Target, a probable glycosyl transferase from Crocosphaera watsonii: MSNYTFVFLEIFSQEGGIQAYVKDVLKAYLSLIEKFSNAPKTDIFLLRDAPDCNNPLTSELITYHYLKTLSPWKGRLKLAINLLKHLVTNRPKRVFCGHINLAPLTQFFCQPLGIPYTVLTYGKEV

Starting minibinder, 78 residues: MKFKKLYIITIKEIETGEESELEIYEDDNGNSLLKFPEGEKPSDELFKEALLYLMDNAKLFDVDDKNYRFKVKEIELD

Predicted complex (target, then binder):
Amino acid sequence: MSNYTFVFLEIFSQEGGIQAYVKDVLKAYLSLIEKFSNAPKTDIFLLRDAPDCNNPLTSELITYHYLKTLSPWKGRLKLAINLLKHLVTNRPKRVFCGHINLAPLTQFFCQPLGIPYTVLTYGKEV
Amino acid sequence: MKFKKLYIITIKEIETGEESELEIYEDDNGNSLLKFPEGEKPSDELFKEALLYLMDNAKLFDVDDKNYRFKVKEIELD
């Protein structure tokens, strides 16, 4: 059973200001849940990271879903299908959407399912 | 998403005087938007407090101890 779900464009396959913030977000989150007596189960969906990316933040508490495909539009479809199946099956307590571009998809799935979501924004993207 | 509340949370480390700020916008349905300050990363402690709140593991209220001062400002947006 997943307690929390994160959705990001990419974290590990590109360097940038947003990627740096997201890595720090995940480090803080992981350090927090590692101290829980009953640590939550976490699933992280990555639209543009491949399974062979260099991920220094692996943990037994986190299941990563690397969804990069050869075609950008097929990647969006793959994310939609896998995320919807995950949300229906596991019903996390909250979904954290780590990029404004994924907020419409997150809202579209979470709102009918009654799952609260949080959008993480960085700087002027509000 | 129509926001109804804004929480502005700040932390001040007493020994260093360092301050950090974070904004949490909320709608009626439990959905939220977490806004990081432009050009600066919030302190890890401030961000963890925001996460605890969003995970329903803590409430947001003022804390004043010897090591830090945590302040919460709540603004209605209706």

The binder's third strand paired with the target strand running from Tyr117 to Thr121. Its first helix lay against a largely hydrophobic target surface that included Val25, Ala28, Tyr29, Leu32 and Phe96. All structures and binding effects were computed with a model rather than measured.

## Mutant 1

Binder lysine 35, a strand residue against target Val126, was changed to arginine, and leucine 52, a helix residue against target Leu32 and Phe36, to threonine. Predicted binding was essentially unchanged, and the parent sequence stayed. Arginine kept the Val126 contact, while threonine only grazed Leu32, suggesting that bulk at 52 was dispensable.

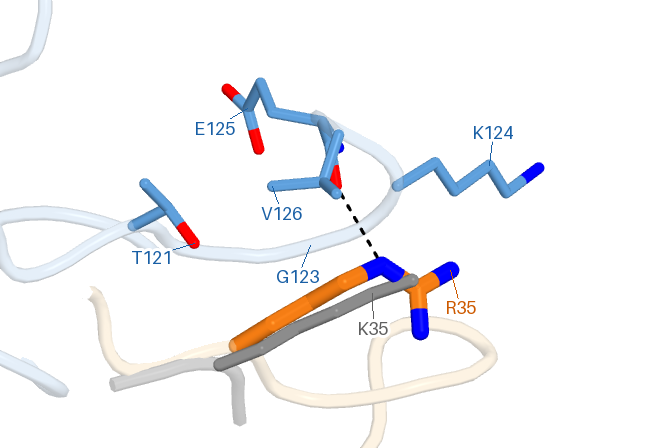
Lysine 35 to arginine near target Val126, with the old side chain gray, the new one orange and target residues blue. Here and below, any dashes link polar atoms that lie close in one sampled model; only those that persist from model to model count as bonds in the text.

## Mutant 2

The mutations were asparagine 31 to tyrosine and leucine 33 to glycine. The loop asparagine had hydrogen-bonded to the backbone of target Tyr117, and the strand leucine had touched target Val119 and Thr121. The calculation strongly disfavored the pair and found no reliable pose. Losing the hydrogen bond or loosening the strand with glycine could have been responsible.

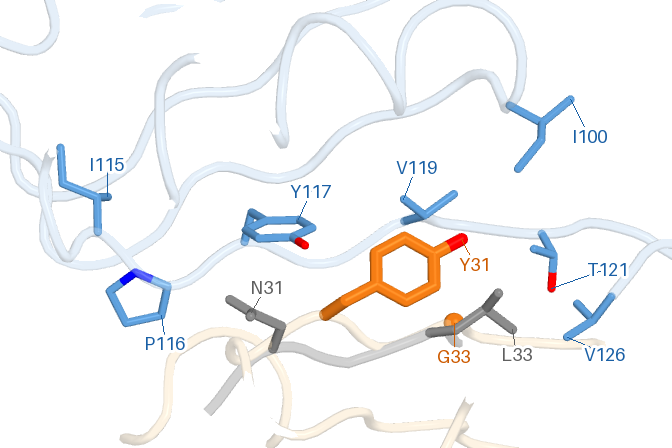
Asparagine 31 to tyrosine and leucine 33 to glycine, with target Tyr117, Val119 and Thr121.

## Mutant 3

Lysine 35, beside target Val126, was changed to tyrosine, as was helix leucine 51, which lay on target Tyr29, Leu32 and Phe96. The mutant was much less likely to bind, by the model. Binder Tyr35 met target Gly123, and Tyr51 traded target Phe96 for Phe36. The ring may have been too large for the leucine's hydrophobic niche.

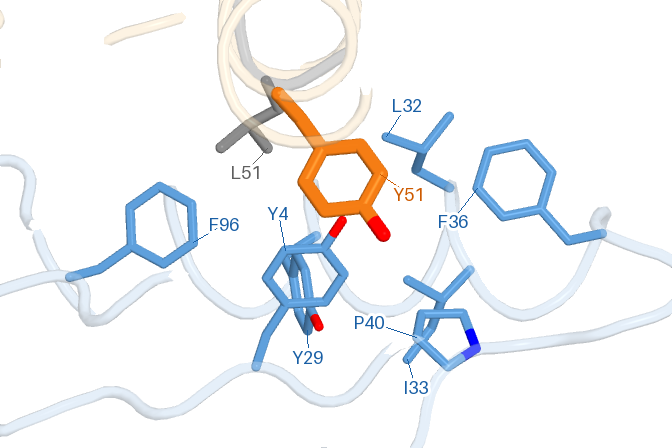
Leucine 51 to tyrosine among target Tyr29, Leu32, Phe36 and Phe96.

## Mutant 4

This mutant combined leucine 33 to alanine, against target Val119 and Thr121, with lysine 41 to serine. The loop lysine had touched target Tyr21 and formed a salt bridge with Asp24. The calculation had no clear preference, so neither was kept. Alanine made only faint contacts, but serine hydrogen-bonded to Asp24, perhaps standing in for the salt bridge.

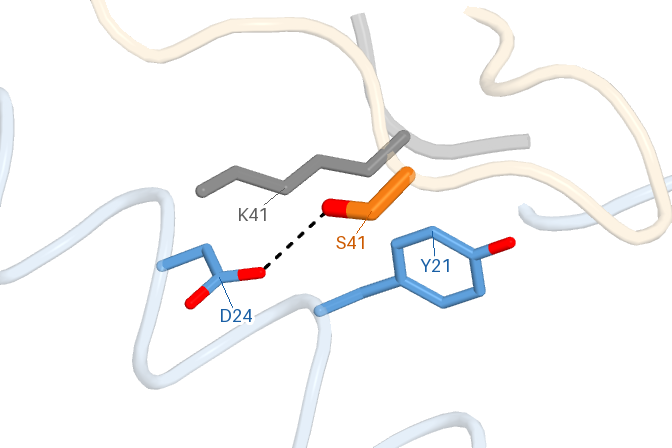
Lysine 41 to serine beside target Tyr21 and Asp24.

## Mutant 5

The mutations were glutamate 40 to histidine, lysine 41 to leucine and leucine 54 to isoleucine. The first two, in a loop, had contacted target Tyr21, with the lysine also reaching Asp24; the helix leucine had contacted target Arg94 and Phe96. Predicted binding hardly moved, leaving the parent sequence in place. Histidine brushed target Tyr122, leucine rested on Tyr21 and Asp24, and isoleucine preserved the old contacts. The salt bridge appeared nonessential.

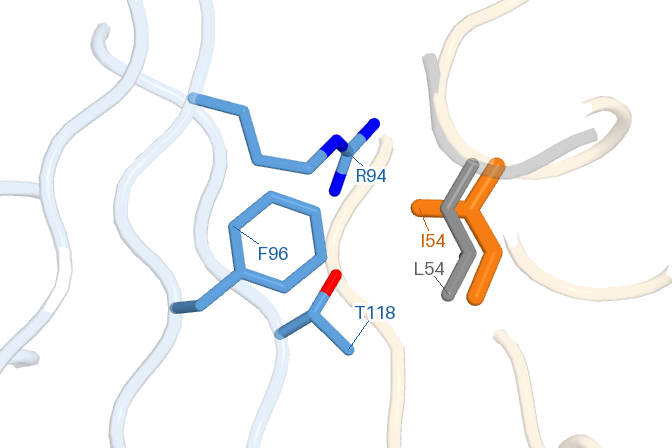
Leucine 54 to isoleucine beside target Arg94 and Phe96.

## Mutant 6

Lysine 35 to methionine accompanied methionine 55 to leucine and asparagine 57 to glutamine. The lysine had touched target Val126, the helix methionine target Tyr4, Tyr29 and Phe36, and the loop asparagine Phe36. The set was predicted to impair binding severely. Binder Met35 and Gln57 made little contact, and the backbone hydrogen bonds from positions 54 and 55 to target Arg94 and Tyr4 disappeared. The helix end had probably become less well seated.

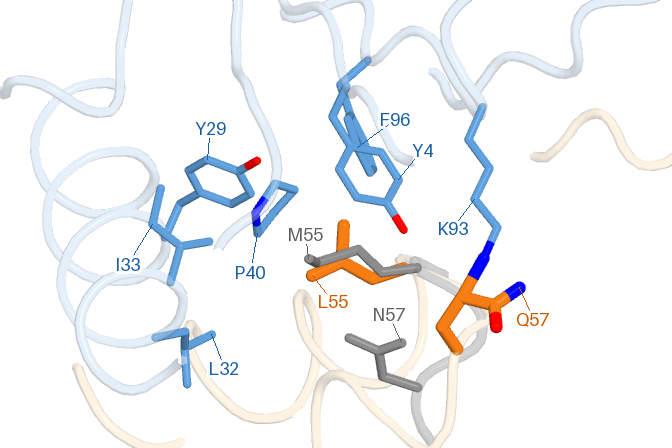
Methionine 55 to leucine and asparagine 57 to glutamine near target Tyr4, Tyr29 and Phe96.

## Mutant 7

Asparagine 31 to arginine, leucine 51 to valine and asparagine 57 to leucine altered the residues touching target Tyr117, the Tyr29 patch and Phe36, respectively. By the model, binding became far less likely. No dependable pose emerged. Valine may have underfilled the patch, though any of the mutations could have contributed.

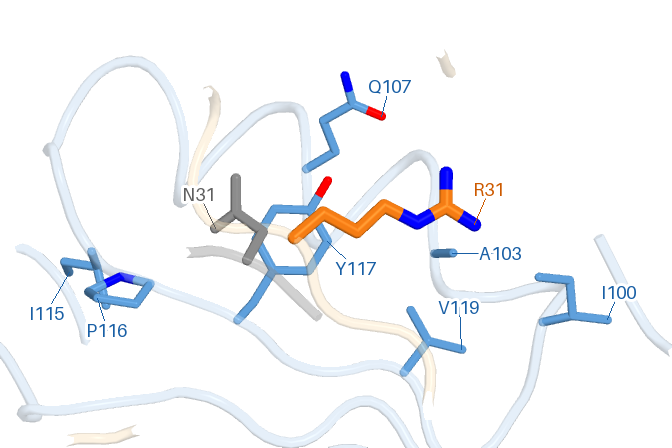
Asparagine 31 to arginine near target Pro116 and Tyr117.

## Mutant 8

Phenylalanine 36, a strand residue against target Val25 and Tyr122, was changed to leucine, and proline 42, a loop residue without steady contact, to serine. The calculation favored this mutant, which became the parent sequence. Leucine lay against target Tyr21 and Tyr122 and extended the backbone pairing to Gly123, while serine hydrogen-bonded to target Asp24. The smaller side chain may have allowed a closer fit, but the two effects were not separated.

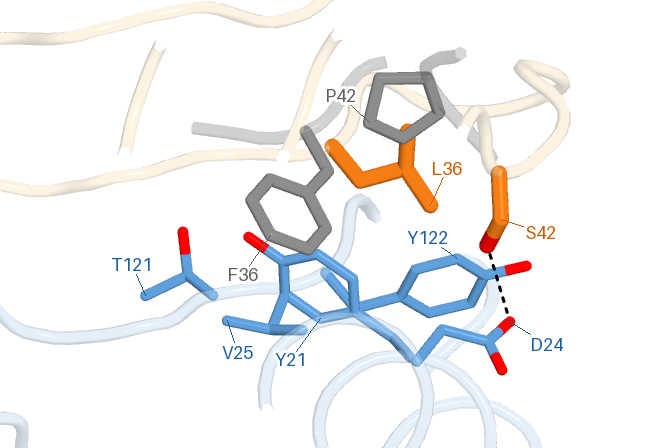
Phenylalanine 36 to leucine and proline 42 to serine, with target Tyr21, Asp24 and Tyr122.

## Mutant 9

Serine 32 to alanine was paired with phenylalanine 47 to asparagine. The strand serine had hydrogen-bonded to target Thr118, and the helix phenylalanine had covered target Tyr21, Asp24 and Val25. A large impairment of binding was predicted. Alanine kept the backbone pairing but lacked the hydroxyl, and asparagine made no steady contact. Without compensation elsewhere, these losses probably added up.

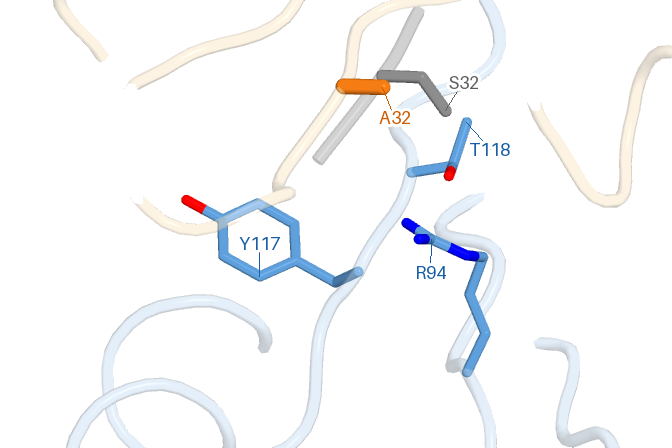
Serine 32 to alanine beside target Tyr117 and Thr118.

## Mutant 10

The mutations were isoleucine 11 to lysine, in the first strand away from the target, and aspartate 56 to methionine, in a loop grazing target Lys93. Both were dropped as strongly disfavored by the calculation. Lysine made no steady contact, and methionine only skimmed target Tyr4 and Phe36. Losing the negative charge near Lys93, or disturbing the binder's fold, might explain the result.

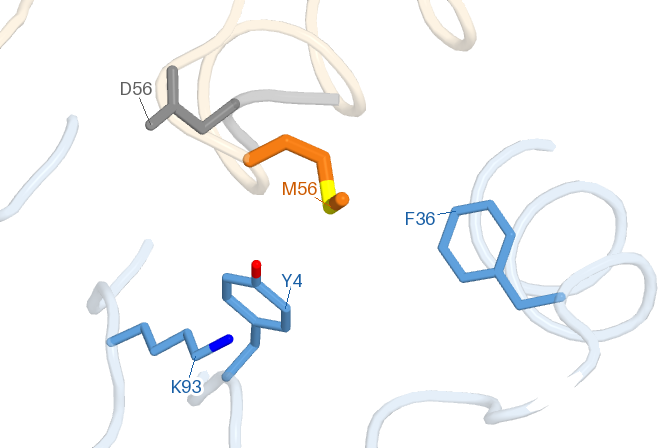
Aspartate 56 to methionine near target Tyr4, Phe36 and Lys93.

## Mutant 11

Loop glutamate 38, against target Lys124, was changed to glutamine, and helix lysine 48, against target Ala28 and Leu32, to arginine. The model rated binding about equally likely, and the parent sequence was retained. Arginine added a hydrogen bond to target Ser31 while glutamine's contacts were faint, so small effects may have cancelled.

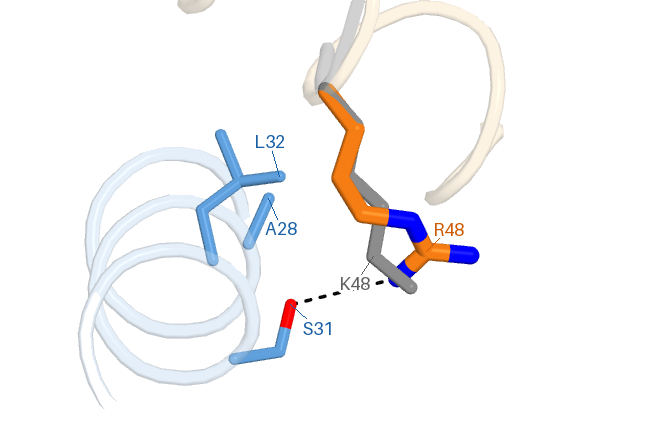
Lysine 48 to arginine beside target Ala28, Ser31 and Leu32.

## Mutant 12

Serine 32 to alanine and aspartate 56 to methionine returned, at target Thr118 and Lys93. They were joined by lysine 35 to histidine, where the lysine now only brushed target Tyr21, Thr121 and Gly123. The combination was predicted to impair binding greatly. Histidine hydrogen-bonded to Thr121 and Gly123, but the pose shifted and binder Ser42 left target Asp24. Removing polar groups at both 32 and 56 may have outweighed the new bonds.

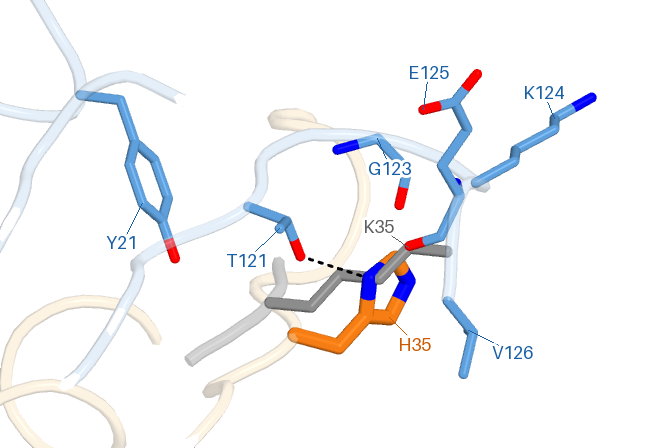
Lysine 35 to histidine near target Thr121, Gly123 and Val126.

## Mutant 13

Serine 32 to alanine, at target Thr118, and phenylalanine 47 to asparagine, at the target helix, were combined with leucine 33 to isoleucine, at target Thr121. Predicted binding matched the parent sequence, which stayed. Isoleucine also reached target Val126, and asparagine touched Val25. As the only difference from mutant 9, isoleucine apparently offset that loss, perhaps because β-branched residues suit strands.

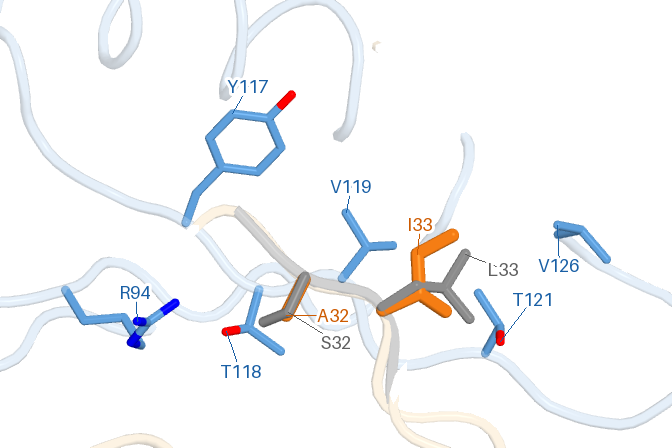
Serine 32 to alanine and leucine 33 to isoleucine, with target Thr118, Thr121 and Val126.

## Mutant 14

Lysine 35 to histidine was made with phenylalanine 3 to leucine and glutamate 76 to aspartate. The lysine had lightly touched target Tyr21, Thr121 and Gly123; the others had no steady contact. This set was predicted to improve binding and became the parent sequence. Histidine hydrogen-bonded to Thr121 and the Gly123 backbone and lay against target Tyr122 and Val126. Leucine merely grazed Val126 and aspartate stayed clear, making histidine the likeliest contributor, though it was never tested alone.

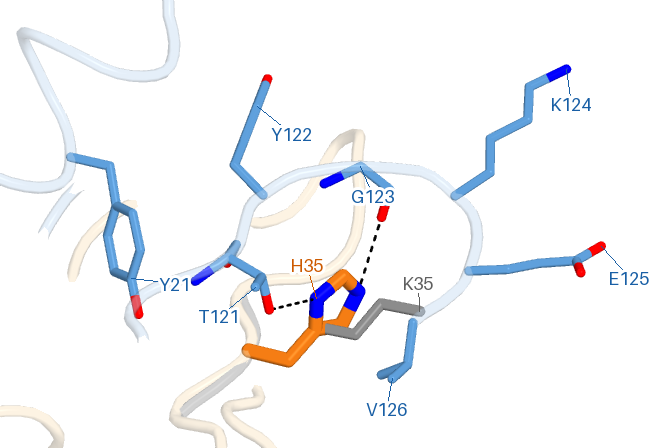
Lysine 35 to histidine among target Thr121, Tyr122, Gly123 and Val126.

## Mutant 15

The mutations were glutamate 38 to aspartate, phenylalanine 47 to tyrosine and leucine 54 to arginine. The old residues had contacted target Gly123 and Lys124, Tyr21 and Val25, and Arg94 and Phe96, respectively. Binding was much less likely, by the model. The pose moved, aspartate only grazed Gly123, and the other two lost steady contact. Arginine may have been repelled by target Arg94.

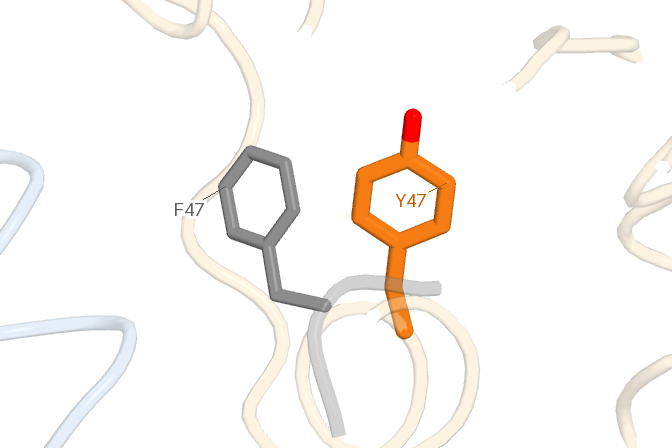
Phenylalanine 47 to tyrosine, with the old binder laid onto the new pose and no target residue close enough to draw.

## Mutant 16

Asparagine 31 to methionine, at target Tyr117, came with glutamate 38 to tyrosine, at target Gly123 and Lys124, and aspartate 44 to isoleucine, a helix position grazing target Ala28. The calculation weighed heavily against them. Tyrosine and isoleucine both gained packing around target Tyr21, but the hydrogen bonds from 31 to Tyr117 and 38 to Gly123 vanished. Added hydrophobic contact apparently could not replace them.

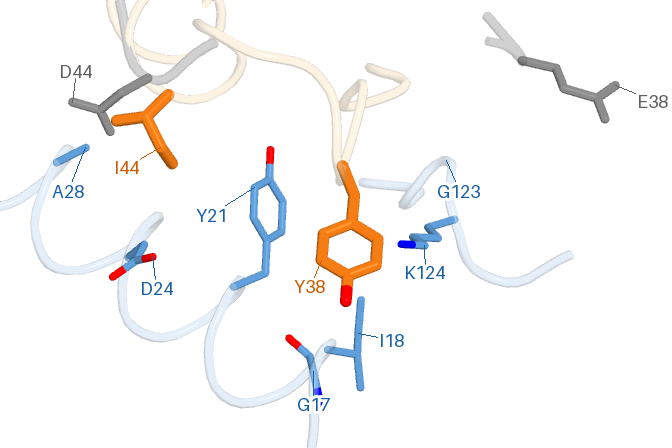
Glutamate 38 to tyrosine and aspartate 44 to isoleucine near target Ile18, Tyr21 and Asp24, with the old binder laid onto the new pose.

## Mutant 17

Asparagine 31, bonded to target Tyr117, was changed to glutamine, and leucine 51, among target Val25, Ala28, Tyr29, Leu32 and Phe96, to aspartate. The pair was predicted to impair binding sharply, and no pose was trustworthy. Burying a charge in that hydrophobic patch was a likely cause, though the longer amide may also have fitted poorly.

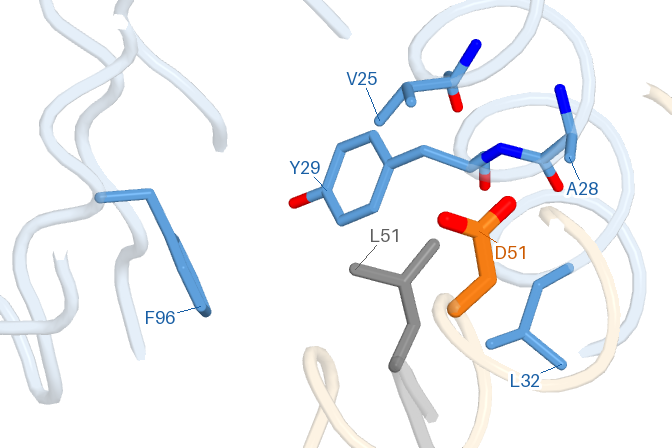
Leucine 51 to aspartate among target Val25, Tyr29, Leu32 and Phe96.

## What the predictions favored

The best design was mutant 14: MKLKKLYIITIKEIETGEESELEIYEDDNGNSLLHLPEGEKSSDELFKEALLYLMDNAKLFDVDDKNYRFKVKEIDLD

It carried phenylalanine 3 to leucine, lysine 35 to histidine, phenylalanine 36 to leucine, proline 42 to serine and glutamate 76 to aspartate. Its modelled interface was confident, and it was predicted to bind better than the start.

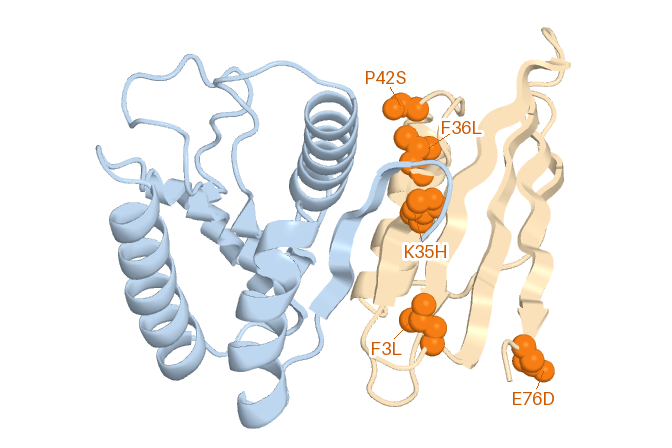
The final complex, with the target pale blue, the binder pale orange and side chains differing from the start as orange spheres.

The predictions favored a binder strand paired with target Tyr117 through Gly123, carrying histidine at 35 for hydrogen bonding and leucine at 36 for packing. They also favored a small hydrogen-bond donor at 42, facing target Asp24, and hydrophobic helix residues at 47, 51, 54 and 55. Binder Asn31, Leu51 and Asp56 looked worth keeping: every mutant that replaced one was strongly disfavored, although always alongside other mutations. Positions 41, 48 and 52 seemed more forgiving. The changes to avoid appeared to be glycine in the pairing strand, a charge or a different size at 51, positive charge facing target Arg94, and trading the hydrogen bonds at the strand's ends for hydrophobic bulk.